Scientist: The target is a putative GIY-YIG superfamily endonuclease from Actinomycetes.

Target sequence: MPYTYIVRCADDTYYVGSTWDVEARVWQHNSPDLGATYTRSRRPVTLVWSCWFDSIEQAFAYEKRVQGWSRRKREALIRGEYDALPDLSRRAAVQRRAAERDGGFEAQA

Starting minibinder: MSKKEEVYELFKKHYKFLKEKLKSEEGISKKDEKKELISEAAIFLRYFGFSKEEAKKLAKEFLKILEKEEKEKQ

Co-folded model of the target and the binder:
């Protein structure tokens, strides 16, 4: 299942990506030679938000939208303040609660 | 269609998006771009059930085919 995700980097910046396995990808970001160029020099990174989609096309489209948002909007998304972000916010809220119930990937980062 | 062919067609869509994202990043070297593409391909292949060794091998194979197709379109 493809995901859009946000990690917080060590320099308190955010990186937005999309992937088929968010847990494995975050592990890669924290590895010396496997992450993205942006995150490689900003380790450790912590998963702070994720949302799955039916297709990689949808996950990438959402990634592009979030990349165009201000830091304040991205932080609202991360905090679950979805009322100000109507697009896809309900889907993300449902999925985020399920991840938190299962002991969430965020606890490992 | 075989599992390998089905997985290749799914990855082909992801590859196009990854390339588009990496093109927009200033200062990324071709070496770093290739590393990122290989890393993402390996995650994709492991997700679809290939072993670690198979995923490494197929990731390079898929990227080689896709790069060839890109050049033929130009």
């Amino acid at each position: 299942m493809p995901y859009t995700y946000i990690v917080r980097c060590a320099d308190d910046t955010y990186y937005v990506g999309s992937t088929w396995d968010v847990e494995a990808r975050v592990w890669q970001h924290n590895s010396p030679d496997l992450g993205a160029t942006y995150t490689r020099s900003r380790r450790p990174v912590t998963l702070v938000w994720s949302c799955w989609f039916d297709s990689i096309e949808q996950a990438f489209a959402y990634e592009k939208r979030v990349q165009g948002w201000s830091r304040r909007k991205r932080e609202a998304l991360i905090r679950g303040e979805y009322d100000a972000l109507p697009d896809l916010s309900r889907r993300a809220a449902v999925q985020r609660r399920a991840a938190e119930r299962d002991g969430g990937f965020e606890a490992q980062a | 269609m075989s599992k390998k062919e089905e997985v290749y067609e799914l990855f082909k869509k992801h590859y196009k998006f990854l390339k588009e994202k990496l093109k927009s990043e200033e200062g990324i070297s071709k070496k770093d771009e290739k590393k990122e593409l290989i890393s993402e391909a390996a995650i994709f292949l492991r997700y679809f059930g290939f072993s670690k060794e198979e995923a490494k091998k197929l990731a390079k194979e898929f990227l080689k085919i896709l790069e060839k197709e890109e050049k033929e379109k130009q």

All structures and effects discussed here are predictions from a model, with no experimental test behind them.

What does the binder mutation K56->E do?

Colleague: K56, on helix 3, has no consistent contact with the target. Glutamate there is predicted to diminish binding, and the mutant cannot be placed reliably. The starting contacts do not explain why.

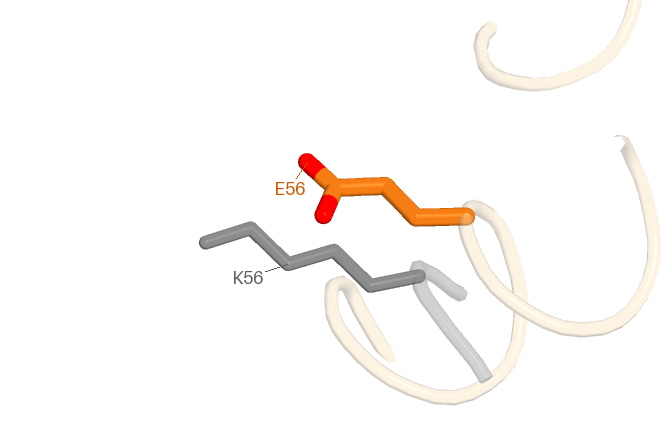
K56->E, with the old side chain gray and the new one orange; target residues, blue in close-ups, are too distant to appear here. In every panel, a dashed line is a polar contact in that particular model; a bond that most other predictions lack is treated as absent in the text.

Scientist: And K35->Y, again on the starting design?

Colleague: K35, on helix 2, only grazes target D33. Computed binding goes up, so this mutant becomes the template for further mutations. The tyrosine lies against target L34, G35, A36 and R40, and hydrogen-bonds to R43 and the G35 backbone. Its broad ring probably covers this loop well enough to outweigh some polar contacts lost from binder helix 1.

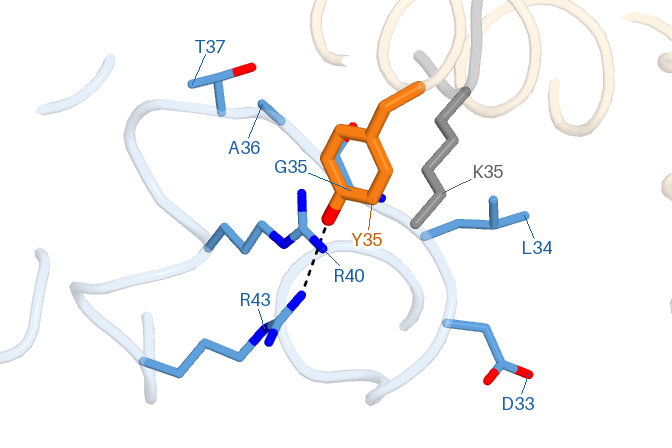
K35->Y beside target L34, G35, A36, R40 and R43.

Scientist: What about E36->M + I43->Y?

Colleague: Both are on helix 2. E36 touches target A36 and hydrogen-bonds to T37, while I43 rests against target A24, R25 and Q28. The pair scores far below the template, with no dependable binding arrangement. Lost hydrogen bonds or crowding by the larger ring could be responsible.

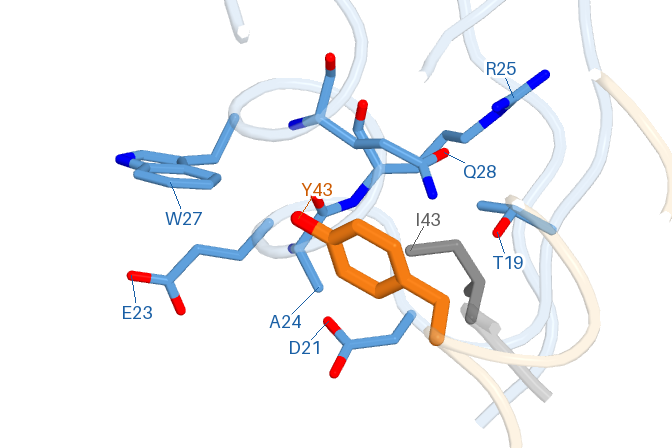
I43->Y overlaid on the template's pose, near target A24, R25 and Q28.

Scientist: How does E40->Q fare?

Colleague: E40, on helix 2, forms a salt bridge with target R25. The mutation is predicted to be strongly deleterious. Glutamine still touches R25 and hydrogen-bonds to target T19 and the S18 backbone, but binder Y35, E36 and S39 each lose a contact. In this template, trading the salt bridge for those bonds may shift the helix.

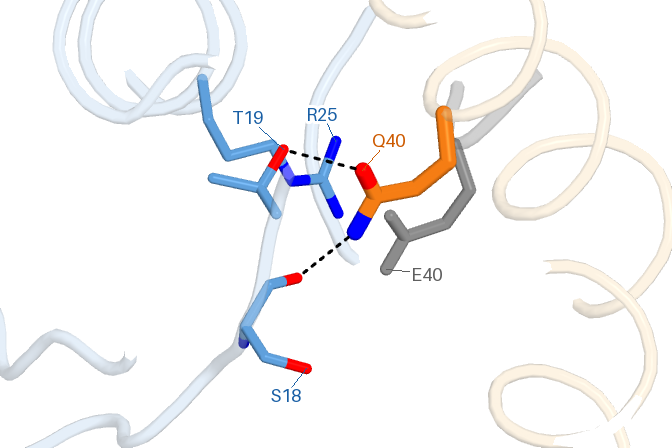
E40->Q with target S18, T19 and R25.

Scientist: What happens with K21->R + K52->Y?

Colleague: K21, on helix 1, hydrogen-bonds to target S18, touches F60 and pairs with the charge of E63. K52, on helix 3, touches target W27. The modelled interface deteriorates sharply. Arginine keeps the salt bridge and bonds to target Y15 but leaves S18 and F60, while tyrosine meets target L34. A salt bridge that binder K56 makes with target D33 in this template also disappears. Either mutation could be the cause.

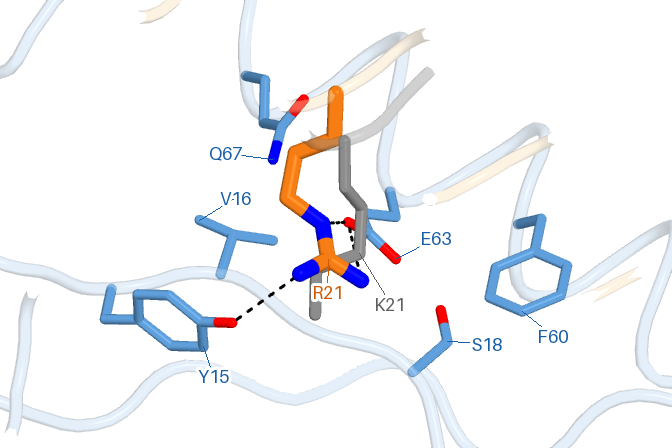
K21->R near target Y15, S18, F60 and E63, with the old binder overlaid on the new pose.

Scientist: And E25->K + I28->L?

Colleague: These sit in the loop between binder helices 1 and 2, and neither has a steady partner. Together the mutations are predicted to boost binding, and both enter the template. K25 hydrogen-bonds to target Y15, and L28 touches target T37. Recruiting the loop probably widens the interface, though neither mutation can take sole credit.

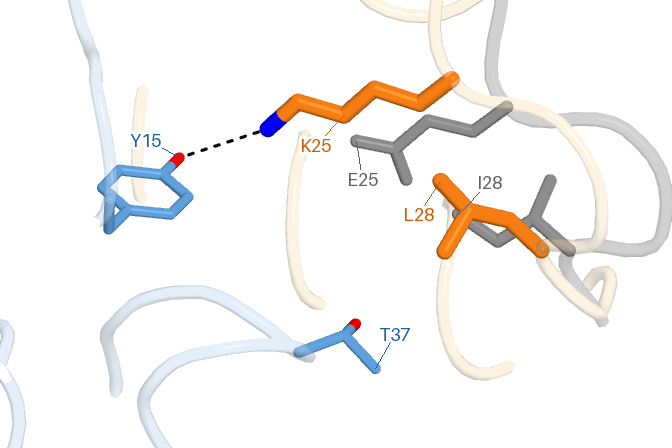
E25->K + I28->L with target Y15 and T37.

Scientist: What does E36->M do alone?

Colleague: E36 lies against target A36 and hydrogen-bonds to both the backbone and side chain of T37. Computed binding goes down steeply, and no reliable pose emerges. Methionine cannot replace a carboxylate's hydrogen bonds, which suggests they help anchor helix 2. This could also account for the earlier double mutant, leaving the effect of I43->Y unknown.

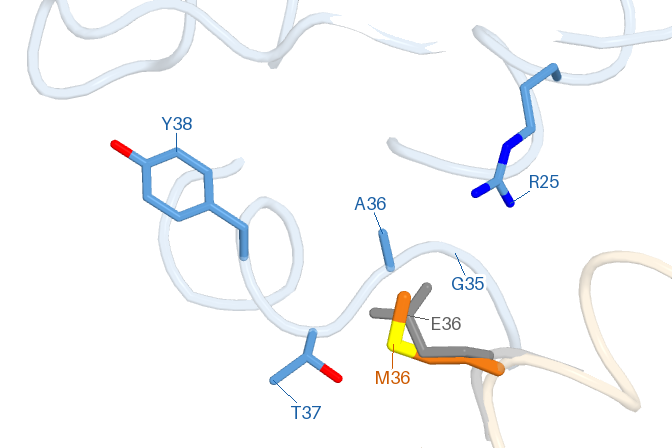
E36->M overlaid on the template's pose, near target R25, A36 and T37.

Scientist: Suppose the lysine returns, with Y35->K?

Colleague: Y35 covers target L34, G35, A36 and R40, bonding to the backbone of the first two. The mutant scores far below the template, and its position on the target is uncertain. A flexible, charged chain seems a poor substitute for the ring, in line with the forward mutation.

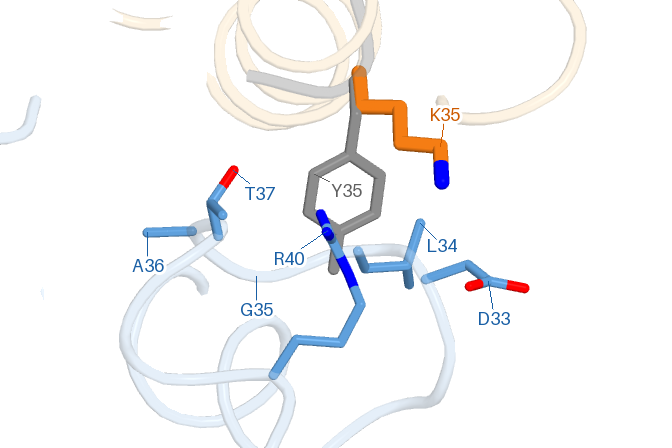
Y35->K beside target L34, G35, A36 and R40.

Scientist: How about K21->H?

Colleague: K21 still bonds to target S18, touches F60 and forms a salt bridge with E63. The modelled interface improves, and H21 joins the template. Histidine sits against target F60 and E63 and hydrogen-bonds to the latter. Binder L18 now reaches F60, binder K25 takes over the salt bridge, and binder H14 switches its hydrogen bond from target W20 to E57. A compact polar ring may suit this spot, even though binder F17 loses some packing.

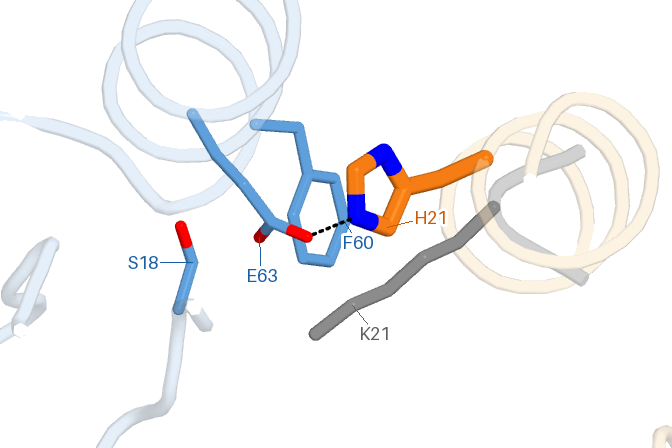
K21->H with target S18, F60 and E63.

Scientist: What comes of H21->V + S39->Y?

Colleague: H21 has those contacts with target F60 and E63. S39, on helix 2, nestles against target G35, bonding to its backbone, and uses its own backbone to bond to target Q28. The pair is predicted to diminish binding greatly and yields no trustworthy pose. Valine's side chain cannot hydrogen-bond, and tyrosine may be too large for the serine's space, but the two effects are not separated.

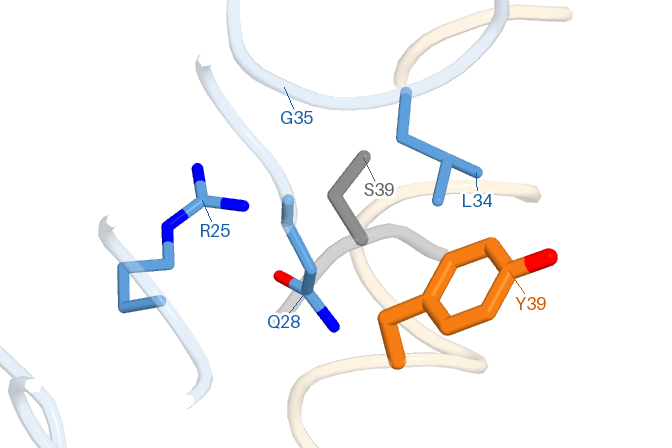
S39->Y near target R25, Q28, L34 and G35.

Scientist: And L28->D + Y35->G?

Colleague: L28 only brushes target T37, whereas Y35 spans target L34 to A36 and R40. Computed binding goes down heavily, leaving no clear docking position. Glycine removes the ring and tends to destabilize helices, so it is the likelier cause, although the aspartate may contribute.

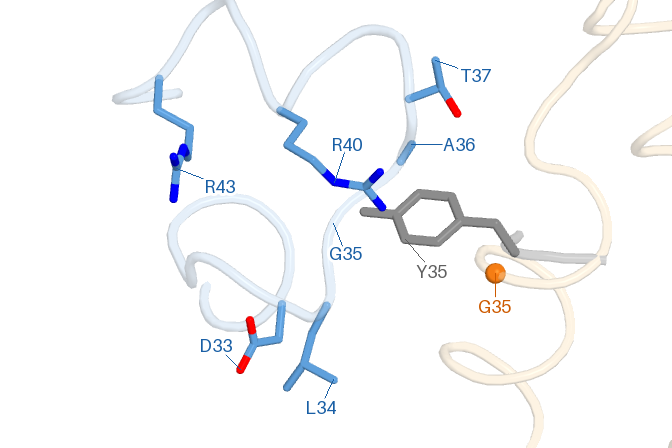
Y35->G beside target L34, G35, A36 and R40.

Scientist: What about H14->D + E40->Q?

Colleague: H14, on helix 1, touches target W20 and I56 and bonds to E57. E40 bonds to target T19 and forms its salt bridge with R25. This mutant scores above the template and replaces it. D14 hydrogen-bonds to target W20 while still touching I56. Q40 bonds to target T19 and the S18 backbone and lies against W20 and R25. Binder F17 regains target I56 and F60, and binder L18 reaches W20.

Scientist: Yet E40->Q alone scores far below its own template. Why the difference?

Colleague: Glutamine makes the same hydrogen bonds in both, so its value probably depends on its surroundings, which now include binder D14, H21, K25 and L28. Alternatively, D14 may supply the gain; no mutant isolates it.

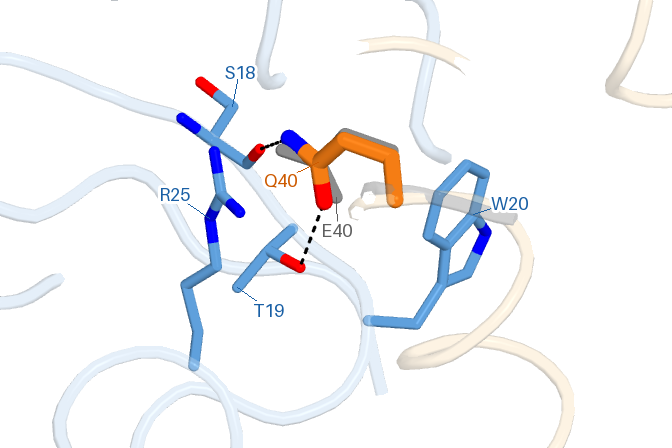
E40->Q with target S18, T19, W20 and R25.

Scientist: What does Q40->W do from there?

Colleague: Q40 links target S18, T19, W20 and R25. Tryptophan is predicted to be highly deleterious. It rests against target W20, I56 and F60 without the glutamine's hydrogen bonds, and binder D14, F17 and L18 each lose packing. The bulky ring appears to compete with helix 1 for the same hydrophobic patch.

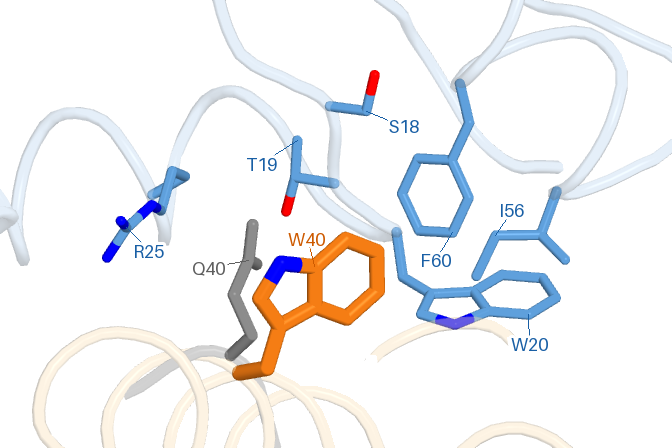
Q40->W among target S18, T19, W20, I56 and F60.

Scientist: And restoring two starting residues, H21->K + Q40->E?

Colleague: H21 contacts target F60 and E63, and Q40 supplies the bonds to target S18 and T19. The modelled interface deteriorates badly. K21 recovers target S18 and the E63 salt bridge, while E40 holds only a salt bridge to target R25. Binder D14 leaves target I56 and sits close to the like charge of target E57. That repulsion and the lost packing may outweigh both salt bridges.

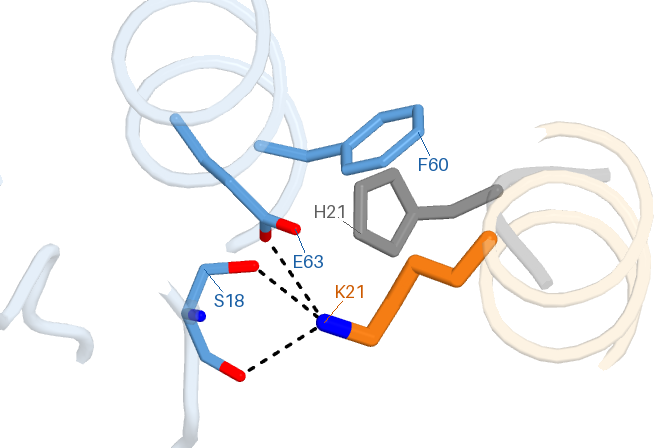
H21->K with target S18, F60 and E63.

Scientist: How does Y35->D + Q40->D compare?

Colleague: Y35 covers the target loop around G35, and Q40 engages target S18 to W20 and R25. The mutant scores far below the template. D35 finds no lasting partner, and D40 makes only a salt bridge with target R25. Aspartate is probably too short to reproduce either set of contacts, though each mutation's share is unknown.

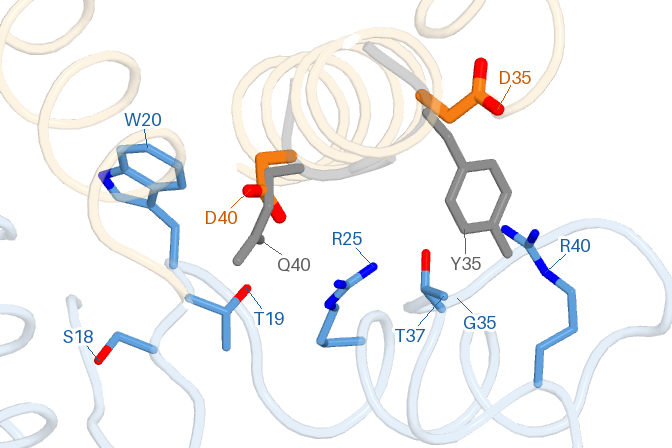
Y35->D + Q40->D with target S18, T19, W20, R25, G35 and R40.

Scientist: What about Y35->K + A42->S?

Colleague: Y35 has the same loop contacts, and A42, also on helix 2, lightly touches target Q28 and L34. The combination is predicted to diminish binding. K35 merely skims target D33, and S42 has no stable contact. Binder E36 gives up the target T37 backbone and pairs with target R25, suggesting that helix 2 settles differently. The contacts do not explain why the drop is smaller than for Y35->K alone on an earlier template.

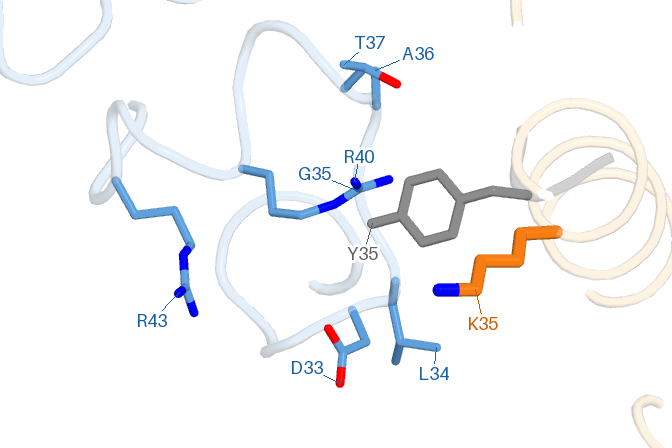
Y35->K near target D33, L34, G35, A36 and R40.

Scientist: And Y35->L?

Colleague: The tyrosine touches target L34, G35, A36 and R40 and bonds to the G35 backbone. With leucine, computed binding goes down sharply. It keeps the three loop residues but loses R40 and the hydrogen bond, and binder E36 loses both bonds to target T37. Hydrophobic contact alone seems insufficient; tyrosine's reach and hydroxyl probably matter too.

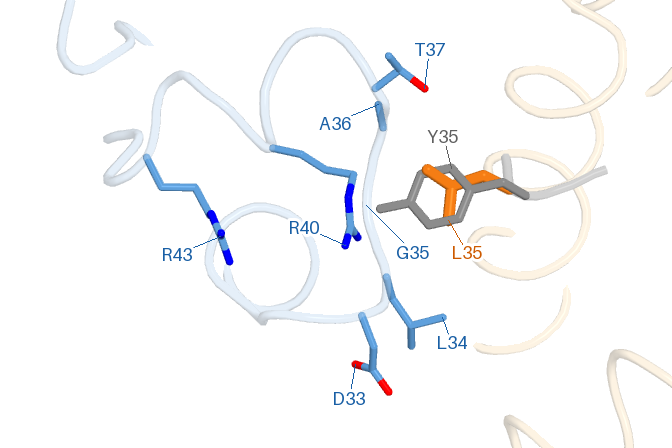
Y35->L beside target L34, G35, A36, T37 and R40.

Scientist: Which design is best overall?

Colleague: The template carrying H14->D + K21->H + E25->K + I28->L + K35->Y + E40->Q. It scores far above the start, and its interface is predicted with confidence.

Its sequence is: MSKKEEVYELFKKDYKFLKEHLKSKEGLSKKDEKYELISQAAIFLRYFGFSKEEAKKLAKEFLKILEKEEKEKQ

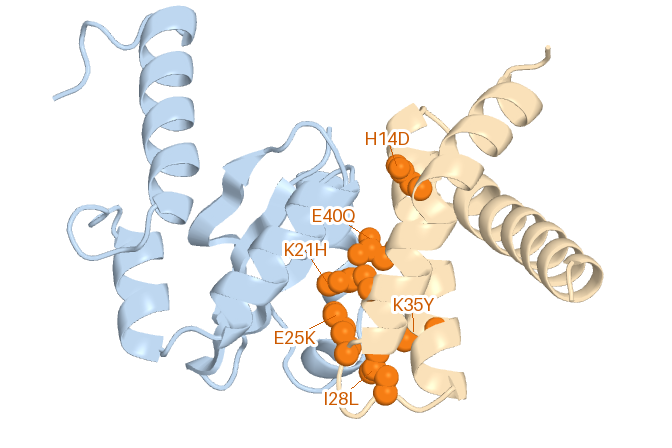
The final complex, with the target pale blue, the binder pale orange and side chains that differ from the start as orange spheres.

Scientist: So what does this target want from a binder?

Colleague: The predictions favor a hold on two regions. Along target L34 to R40, the clearest preferences are for tyrosine at binder position 35, combining a broad ring with a hydrogen bond, and glutamate at 36, bonding to target T37. Small binder S39 fits alongside, and binder K56 pairs with target D33.

Around target W20, I56 and F60, the favored design supplies hydrophobic F17, L18, F44 and Y47, with its I43 nearby against target A24 and R25. Polar binder residues border this patch: histidine at 21 and lysine at 25 for target E63, and aspartate at 14 together with glutamine at 40 for target S18 to W20.

The predictions argue against lysine or leucine at binder position 35, methionine at 36, tryptophan at 40 and glutamate at 56. Bulk at 39 and very short side chains at 35 are suspect, but appear only in double mutants. Extra salt bridges do not reliably make up for lost packing and hydrogen bonds, and glutamine at 40 is favored only in the company of the other mutations.